The target is a DDE Tnp4 domain-containing protein from Neoptera.

Target sequence: MPENQIEKQEVQIGFYEMYNFPRVIGAIDCTHIRIQSPKSDIGEQFRNRKGYFSFNVQAVCNSKMEITNRVARWPGSVHDSTIFDNSLVRAQFENNEFEGCFLLGDGGYPCRNYLMIPLLNPTTNSELKYQKSQIGTRNIIERVFGVLK

Starting minibinder: PPSIQIEFNNHESNEKIIKAVMLLIQIAMGFEAKVKAAKSKKEKKKLLKDLKKDFKKLIKKLKKEGYLKQTIKDIKKAMDDYLEQQKKKLNQ

Computed backbone of the complex, before any changes:
């Protein structure tokens, strides 16, 4: 995560210039990374909803597709909301380290005043503009996961 | 799995990070199982020394396999935090 005002402003400018999204400090998402079956009594904790063994990996990226934080310790059975609630990034936001800034997340993330998620039924011009920017920004982190395999 | 607090700020591949984290978890599980079976405080203190030795061996292995310096630093921090946590539990 950006650690000073210059770095914070650079990330915010990047998201604003590319996606017309002010005050965004990062895009956040989770992905499952496949593993071999663990040979231990906790092995089933790594089985995800699709039936394969994985880690559930949370990452935050900036507008340049650079990872600024990653949590890669959780078994594949663990929900995205649990990973977020136990992450340093959540603690940093709730200690006001990023006051006035936002994360962009998937609809599966918990409701927080600093965590922007897609609208269910956008209807006004401002809501449609927001939703377009949200989709464009999420495409960044999906590409990051595709590259990092 | 053991409670190991670790987060990363680098571009190491997910495959390499997960491999290192799984090895770390397996070492910690083996340690916790041995502590649970231990009969004395002296035996538990010896197991802590063995755990530290196993962590040093893992770090050496990860360096040899070409892990990024920042990845190694993050794992060392998690190892140190875990050792301190286990040391406090021993003294309760």
């Amino acid at each position: 995560m950006p650690e000073n005002q210059i770095e914070k402003q650079e990330v915010q400018i990047g998201f604003y210039e590319m996606y017309n999204f002010p005050r965004v400090i990062g895009a956040i998402d989770c992905t499952h990374i496949r593993i071999q079956s663990p040979k231990s009594d906790i092995g089933e904790q790594f089985r995800n909803r699709k039936g394969y063994f994985s880690f559930n990996v949370q990452a935050v990226c900036n507008s340049k597709m650079e990872i600024t934080n990653r949590v890669a310790r959780w078994p594949g059975s663990v929900h995205d909301s649990t990973i977020f609630d136990n992450s340093l990034v959540r603690a940093q936001f709730e200690n006001n380290e990023f006051e006035g800034c936002f994360l962009l997340g998937d609809g599966g993330y918990p409701c927080r005043n600093y965590l922007m998620i897609p609208l269910l039924n956008p209807t006004t011009n401002s809501e449609l503009k927001y939703q377009k920017s949200q989709i464009g920004t999420r495409n960044i982190i999906e590409r990051v996961f595709g590259v990092l395999k | 799995p053991p409670s190991i607090q670790i987060e990363f700020n680098n571009h190491e591949s997910n495959e390499k990070i997960i491999k290192a984290v799984m090895l770390l978890i397996q070492i910690a599980m083996g340690f916790e199982a041995k502590v649970k079976a231990a009969k004395s405080k002296k035996e538990k203190k010896k197991l802590l020394k063995d755990l530290k030795k196993d962590f040093k061996k893992l770090i050496k292995k990860l360096k040899k396999e070409g892990y990024l310096k920042q990845t190694i630093k993050d794992i060392k921090k998690a190892m140190d935090d875990y050792l301190e946590q286990q040391k406090k539990k021993l003294n309760q």

All structures and binding changes here come from a computer model's assessment of predicted interfaces, not from measurements.

## Mutant 1: position 30

This mutant has valine in place of Gly30, a residue in the binder's first helix with no steady target contact. Computed binding goes down, so the starting design remains the parent sequence, the best so far and the base for further changes. Valine makes no steady contact either, leaving the drop unexplained.

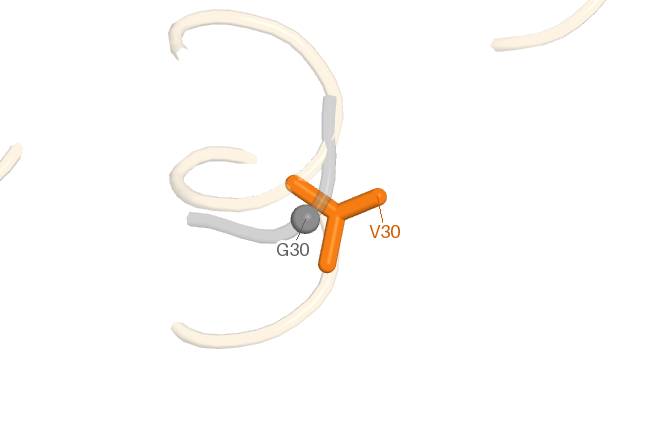
Valine in place of Gly30, with no target residue near enough to draw; close-ups show old side chains in gray, new ones in orange and target residues in blue. Here and below, any dashes link polar atoms that lie close in one sampled model; some don't hold up in repeat predictions, and the text doesn't count them.

## Mutant 2: positions 4, 12 and 18

Three changes come together: histidine in place of Ile4, aspartate in place of Glu12 and glutamate in place of Ile18. The backbones of Ile4 and Glu12 hydrogen-bond to the target's Arg73 and Arg70 respectively, while Ile18, in the first helix, rests against its Ile33, Phe55 and Val57.

The modelled interaction gets much weaker, with no reliable placement of the binder. Pushing a charge into that hydrophobic patch is a plausible cause, though it is not tested alone.

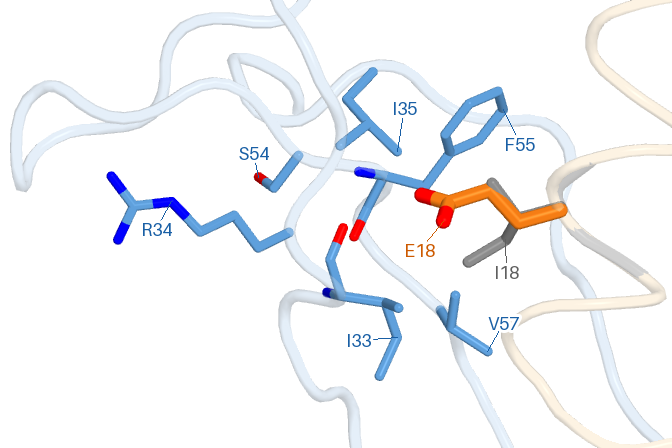
Glutamate in place of Ile18, overlaid on the parent's pose beside target Ile33, Phe55 and Val57.

## Mutant 3: position 78

Next is glycine in place of Ala78, a third-helix residue that makes no steady contact with the target. Computed binding goes up, and this becomes the parent sequence.

Gly78 also stays off the target. Elsewhere, the binder's Phe8 gains contact with target Ala72, while its Ile6 loses packing with target Arg73 and its His11 with target Glu66 and Ile67. Glycine usually destabilizes helices, and these shifts offer no clear explanation for the gain.

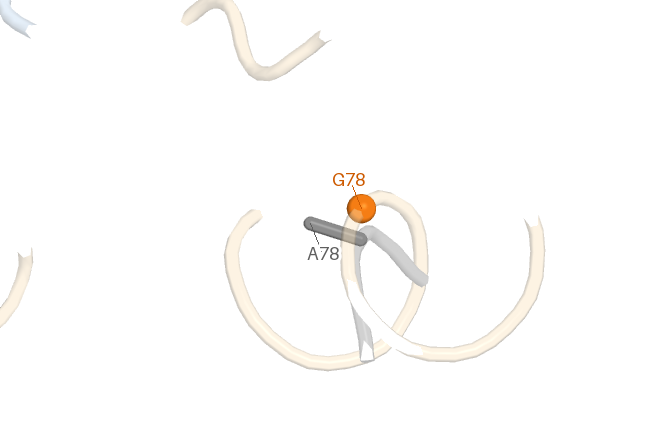
Glycine in place of Ala78, with no target residue near enough to draw.

## Mutant 4: positions 1, 5 and 17

This mutant combines glycine in place of Pro1, proline in place of Gln5 and serine in place of Ile17. Pro1 touches the target's Pro75, Gln5 in the binder's strand hydrogen-bonds to target Arg73, and Ile17 grazes target Arg70 and Ala72.

Computed binding falls sharply, and the model cannot settle on a complex. Proline is a suspect, since it suits strands poorly and lacks glutamine's hydrogen-bonding side chain, but the other changes may contribute.

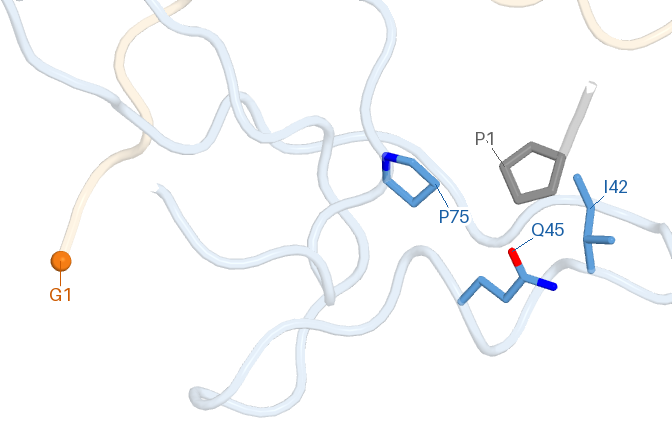
Glycine in place of Pro1, overlaid on the parent's pose near target Ile42, Gln45 and Pro75.

## Mutant 5: position 10

Here the loop after the strand gets glycine in place of Asn10, which bonds to the target's Arg70 through both backbone and side chain. The modelled interaction gets weaker.

Glycine keeps only the backbone bond, and the binder's Glu7 loses contact with target Ser87. Asparagine's amide probably helps hold the loop against the arginine.

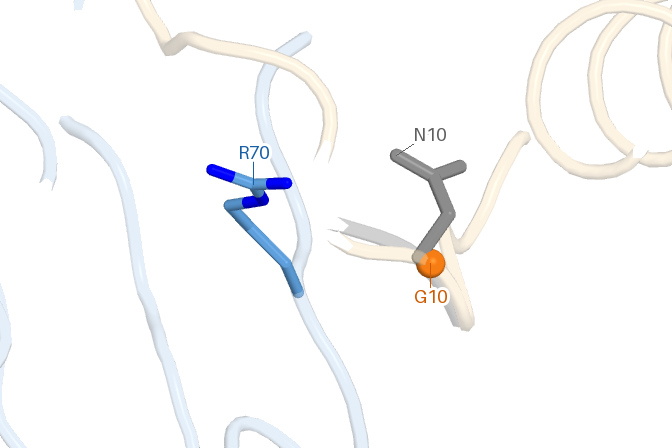
Glycine in place of Asn10, beside target Arg70.

## Mutant 6: positions 1, 10 and 14

The changes are serine in place of Pro1, aspartate in place of Asn10 and aspartate in place of Asn14. Pro1 meets the target's Pro75. Both asparagines hydrogen-bond to target Arg70, and Asn14, early in the first helix, also touches target Ile33.

Computed binding goes down steeply, leaving no trustworthy pose. Aspartate might seem a natural partner for arginine, but two nearby negative charges could repel each other or be costly to bury. No single change can be blamed.

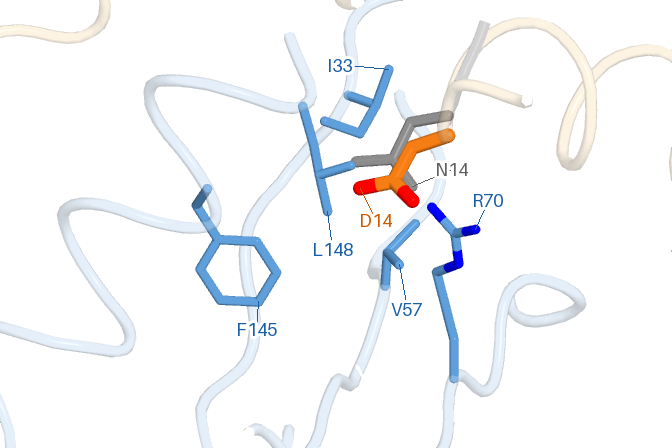
Aspartate in place of Asn14, overlaid on the parent's pose near target Ile33, Arg70 and Leu148.

## Mutant 7: position 6

The strand gets valine in place of Ile6, which only brushes the target's Val71 and Arg73. The modelled interaction weakens.

Val6 makes a backbone hydrogen bond to target Arg73, the binder's Glu7 gains a salt bridge to that arginine, and its His11 touches target Glu66. However, Phe8 loses target Ala72. The smaller side chain may seat the strand differently, and extra contacts need not mean a better fit.

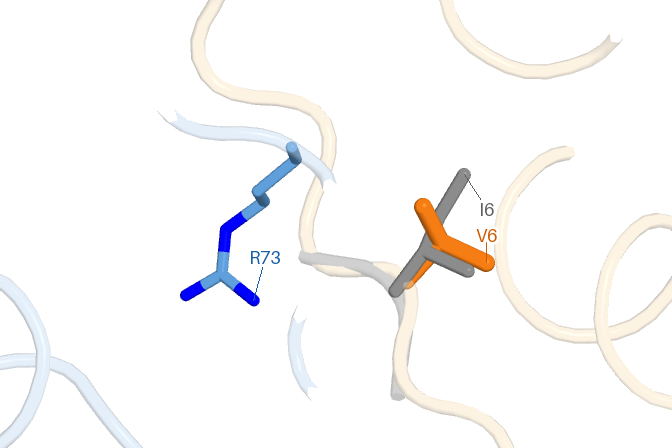
Valine in place of Ile6, beside target Arg73.

## Mutant 8: positions 9, 17 and 22

This one carries arginine in place of Asn9, methionine in place of Ile17 and tyrosine in place of Met22. Asn9 lies lightly against the target's Ile67 and Thr68, and Ile17 against its Arg70 and Ala72. Met22, in the first helix, nestles among target Pro38, Phe46 and Phe55.

Computed binding drops far below the parent's, and the binder's position becomes uncertain. A rigid tyrosine ring may not fit where flexible methionine does, though the three effects cannot be separated.

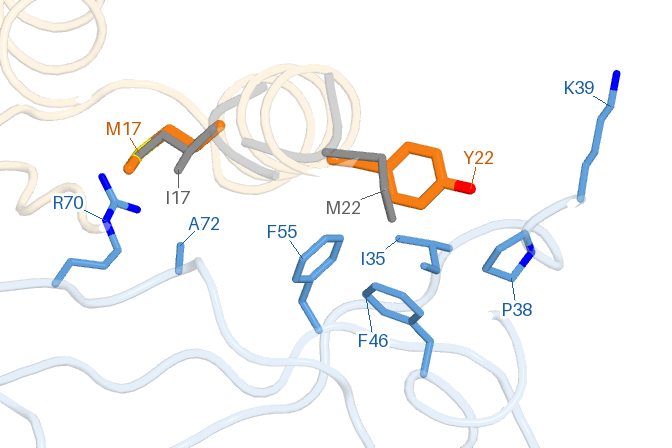
Tyrosine in place of Met22 and methionine in place of Ile17, with target Pro38, Phe46, Phe55, Arg70 and Ala72.

## Mutant 9: positions 7, 9 and 18

Now come alanine in place of Glu7, histidine in place of Asn9 and leucine in place of Ile18. Glu7 hydrogen-bonds to the target's Asn69 and Leu88 backbone, and lies against its Val71, Ser87 and Leu88. Asn9 skims target Ile67 and Thr68, while Ile18 contacts target Ile33 and Phe55.

The modelled interaction becomes far weaker, with no dependable pose. Alanine cannot make glutamate's side-chain bonds, which makes it the leading suspect of the three.

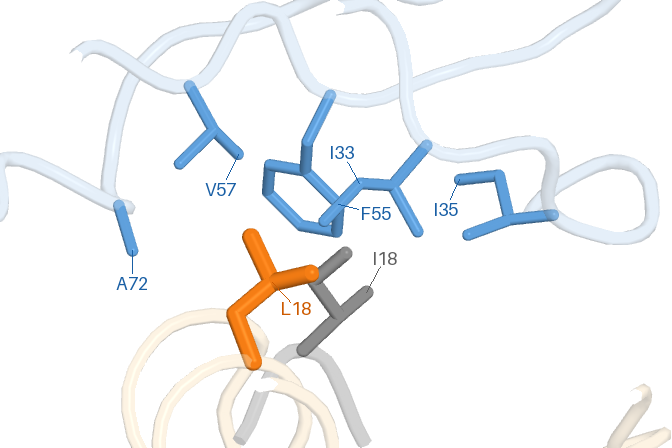
Leucine in place of Ile18, near target Ile33, Phe55 and Val57.

## Mutant 10: positions 8, 9 and 11

This mutant has tyrosine in place of Phe8, aspartate in place of Asn9 and asparagine in place of His11. Phe8 pairs its backbone with the target's Arg70 and touches its Ala72. Asn9 is just within reach of target Ile67 and Thr68, as is His11 of target Arg70.

Computed binding goes down a long way. The binder adopts a different pose in which none of the new residues holds steady contact. Together, they may disrupt the end of the strand and its adjoining loop.

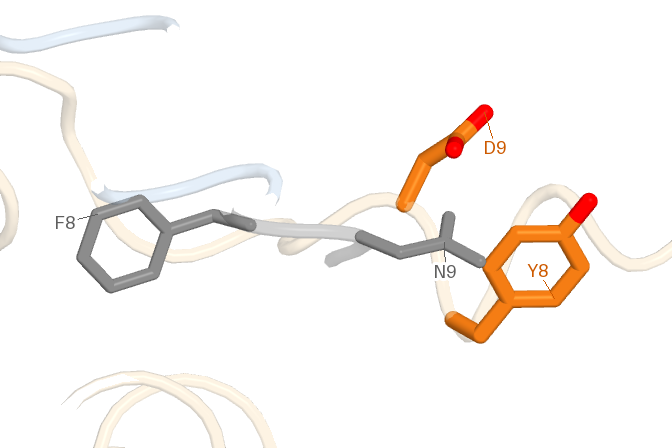
Tyrosine in place of Phe8 and aspartate in place of Asn9, with the parent overlaid on the mutant's pose and no target residue near enough to draw.

## Mutant 11: position 8

A single change puts leucine in place of Phe8, the strand residue that contacts the target's Arg70 and Ala72. The modelled interaction gets weaker.

Leucine keeps the backbone pairing but leans on Arg70 instead of Ala72, and the binder's Glu7 loses target Ser87. Phenylalanine's flat, nonpolar ring probably fills this space better.

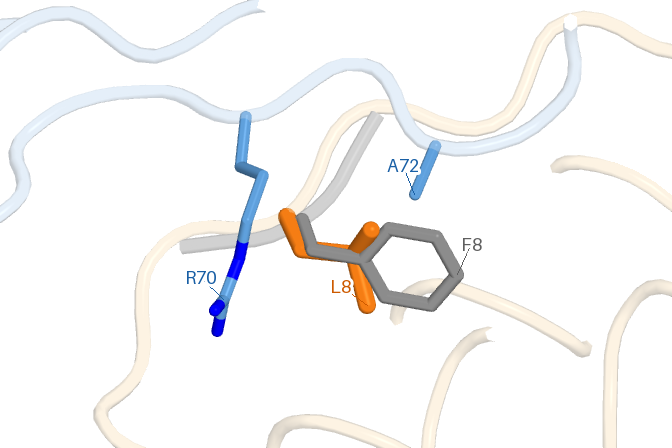
Leucine in place of Phe8, beside target Arg70 and Ala72.

## Mutant 12: positions 22, 81 and 88

The changes are lysine in place of Met22, asparagine in place of Asp81 and glutamate in place of Lys88. Met22 sits against the target's Pro38, Phe46 and Phe55, while the other two, in the third helix, have no steady target contact.

Computed binding goes up, making this the new parent sequence. The pose shifts: Lys22 retains only Phe55, and Asn81 and Glu88 stay off the target. The binder's Ser3 now hydrogen-bonds to target Arg73, and its Ile4 trades a bond to that arginine for backbone pairing and packing with target Trp74. Pro1 loses target Pro75, and Phe8 loses target Ala72. The extended strand pairing may explain the gain, but the credit belongs to the three changes jointly.

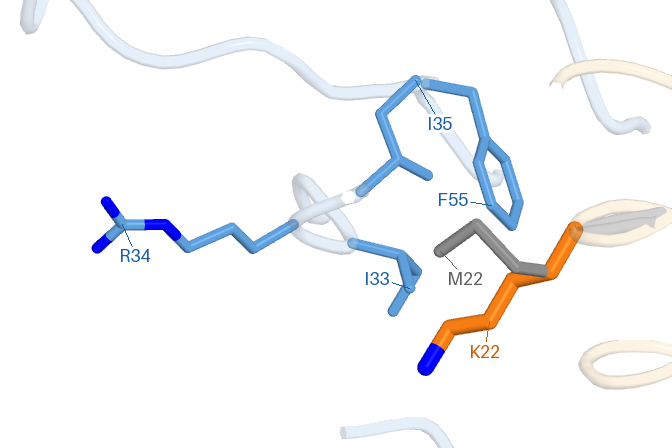
Lysine in place of Met22, with the parent overlaid on the mutant's pose near target Ile33, Ile35 and Phe55.

## Mutant 13: positions 5, 14 and 22

Here we have valine in place of Gln5, aspartate in place of Asn14 and threonine in place of Lys22. Gln5 now lies against the target's Val71, Arg73 and Asn86, hydrogen-bonding to Arg73 and the backbones of Ile83 and Asn86. Asn14 bonds to target Arg70 and touches target Leu148, and Lys22 rests on target Phe55.

The modelled interaction weakens greatly, and no convincing complex emerges. Valine cannot reproduce glutamine's polar network, a likely cost, although the other changes may matter too.

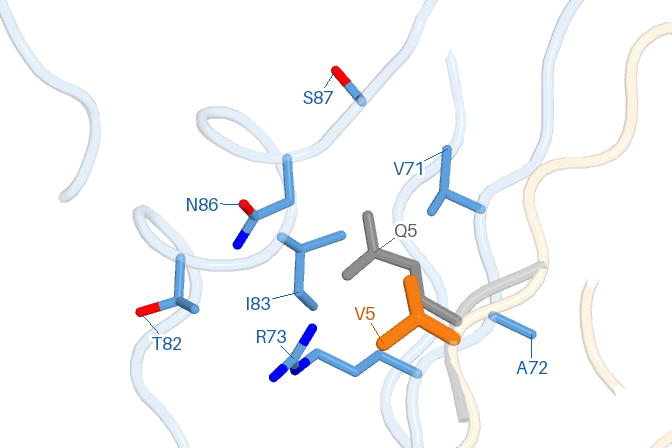
Valine in place of Gln5, overlaid on the parent's pose among target Val71, Arg73, Ile83 and Asn86.

## Mutant 14: position 25

The first helix gets leucine in place of Ile25, which sits against the target's Phe55 and Trp74. Computed binding stays about level, and the parent sequence is kept.

Leucine holds both contacts and adds target Ile35, while the binder's Asn10 loses a bond to target Arg70 and its Ile18 loses target Leu148. This aromatic surface seems to accept either hydrophobic shape.

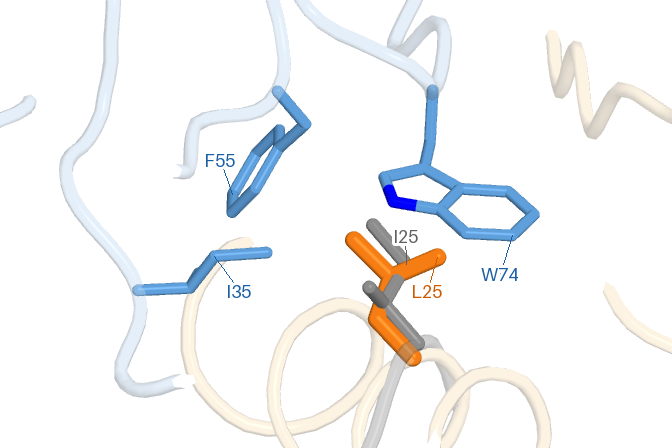
Leucine in place of Ile25, beside target Ile35, Phe55 and Trp74.

## Mutant 15: position 7

This mutant has only asparagine in place of Glu7. The glutamate touches the target's Asn69, Val71, Ser87 and Leu88, and hydrogen-bonds to Asn69 and the backbones of Leu88 and Val89.

Computed binding goes down sharply, and the model no longer places the binder reliably. Glutamate's reach and negative charge probably suit the backbone NH groups at the start of that target helix, while asparagine is shorter and neutral.

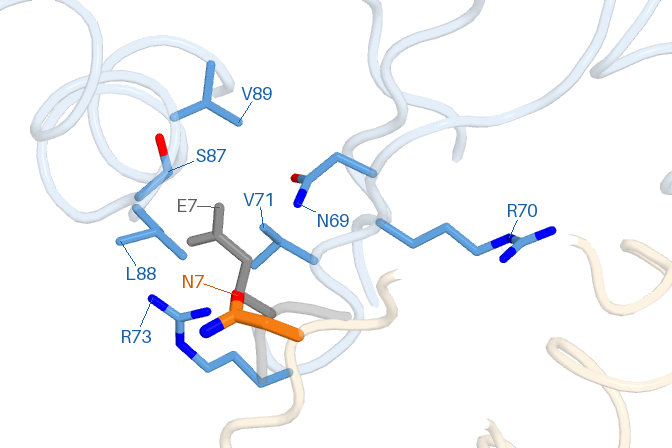
Asparagine in place of Glu7, near target Asn69, Ser87, Leu88 and Val89.

## Mutant 16: positions 3, 6 and 9

The changes are alanine in place of Ser3, valine in place of Ile6 and tyrosine in place of Asn9. Ser3 hydrogen-bonds to the target's Arg73, Ile6 pairs with its Ala72 backbone, and Asn9 bonds to its Met1 backbone.

The modelled interaction is much weaker. Ala3 touches target Trp74, Val6 keeps its pairing, and Tyr9 bonds to target Asn69 and contacts Leu88. The binder's Asn10 loses a bond to target Arg70, and its Met29 and Glu32 lose target Ile35 and Phe46 respectively. Valine was unfavorable alone in an earlier parent, and the lost polar bonds may add to the cost.

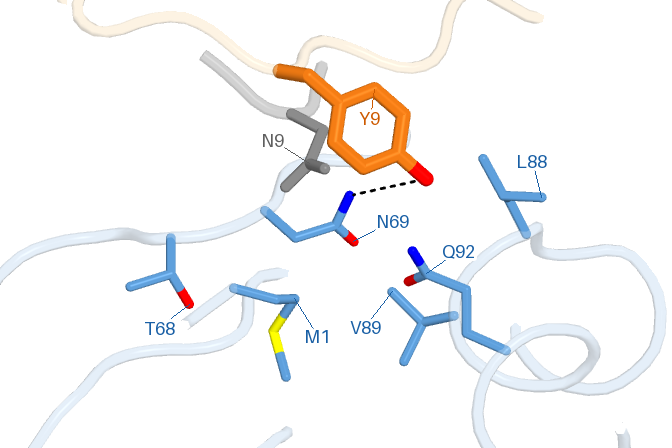
Tyrosine in place of Asn9, near target Met1, Asn69 and Leu88.

## Mutant 17: position 33

Late in the first helix comes lysine in place of Ala33, which grazes the target's Ser40 and Ile42. Computed binding falls steeply, with no well-defined pose. A long, charged side chain may crowd that target loop, though such light contacts hardly explain so large an effect.

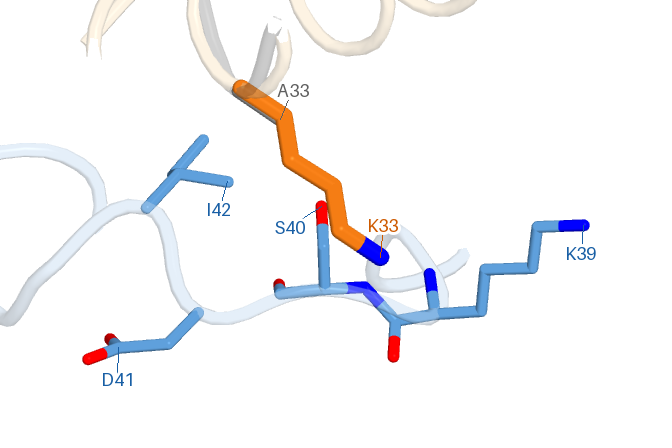
Lysine in place of Ala33, overlaid on the parent's pose beside target Lys39, Ser40, Asp41 and Ile42.

## Mutant 18: positions 6, 8 and 13

This mutant combines alanine in place of Ile6, tyrosine in place of Phe8 and tyrosine in place of Ser13. Ile6 and Phe8 pair backbones with the target's Ala72 and Arg70 respectively. Phe8 also rests against that arginine, which Ser13 only brushes.

The modelled interaction gets far weaker, and the binder finds no secure position. Alanine favors strands less than isoleucine does, and the tyrosines add bulk near Arg70, so any of the three could contribute.

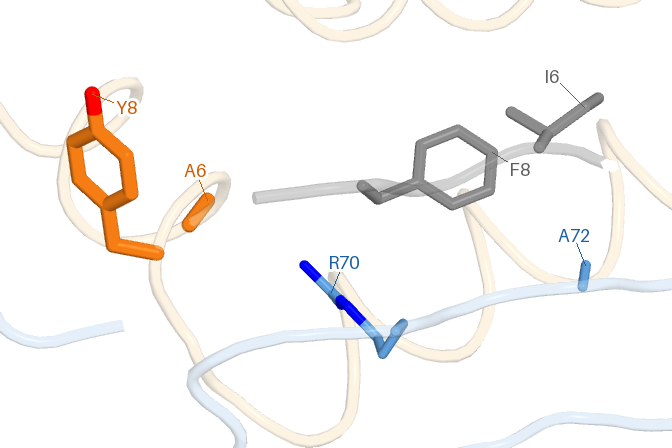
Tyrosine in place of Phe8 and alanine in place of Ile6, overlaid on the parent's pose beside target Arg70 and Ala72.

## What this target wants

The best design is mutant 12, which carries Lys22, Gly78, Asn81 and Glu88. Its computed binding is far above the starting design's, and its interface is confidently predicted.

Final sequence: PPSIQIEFNNHESNEKIIKAVKLLIQIAMGFEAKVKAAKSKKEKKKLLKDLKKDFKKLIKKLKKEGYLKQTIKDIKKGMDNYLEQQKEKLNQ

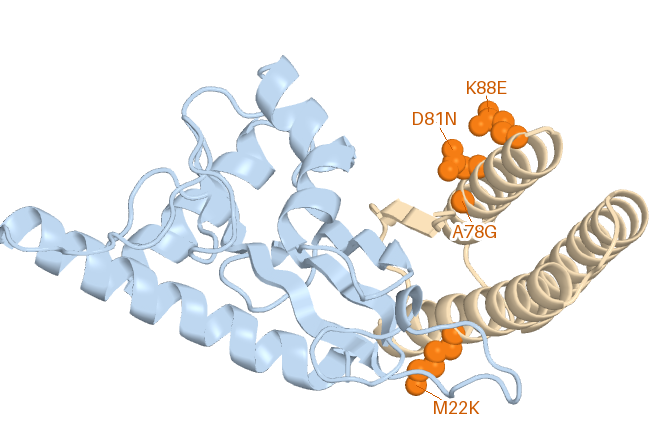
The whole final complex, with the target pale blue, the binder pale orange and side chains that differ from the start as orange spheres.

The predictions favor a binder strand that pairs through Ile4, Ile6 and Phe8 with the target's Trp74, Ala72 and Arg70. Single changes support glutamate at 7, isoleucine over valine at 6, phenylalanine over leucine at 8, and asparagine at 10 to hold target Arg70. The binder's Gln5 and Asn14 add polar bonds that look worth keeping, though neither is tested alone.

They also favor a hydrophobic face on the first helix, where Ile18, Val21, Ile25 and Met29 cover the target's Ile33, Ile35, Phe55 and Trp74. Position 25 accepts leucine, and position 22 can hold lysine against target Phe55, at least with its companion changes.

The predictions argue against shortening or neutralizing binder position 7, and against valine at 30 or lysine at 33. Proline in the strand, a charge at 18, tyrosine at 8 and aspartate at 14 are also suspect, but appear only in combined changes.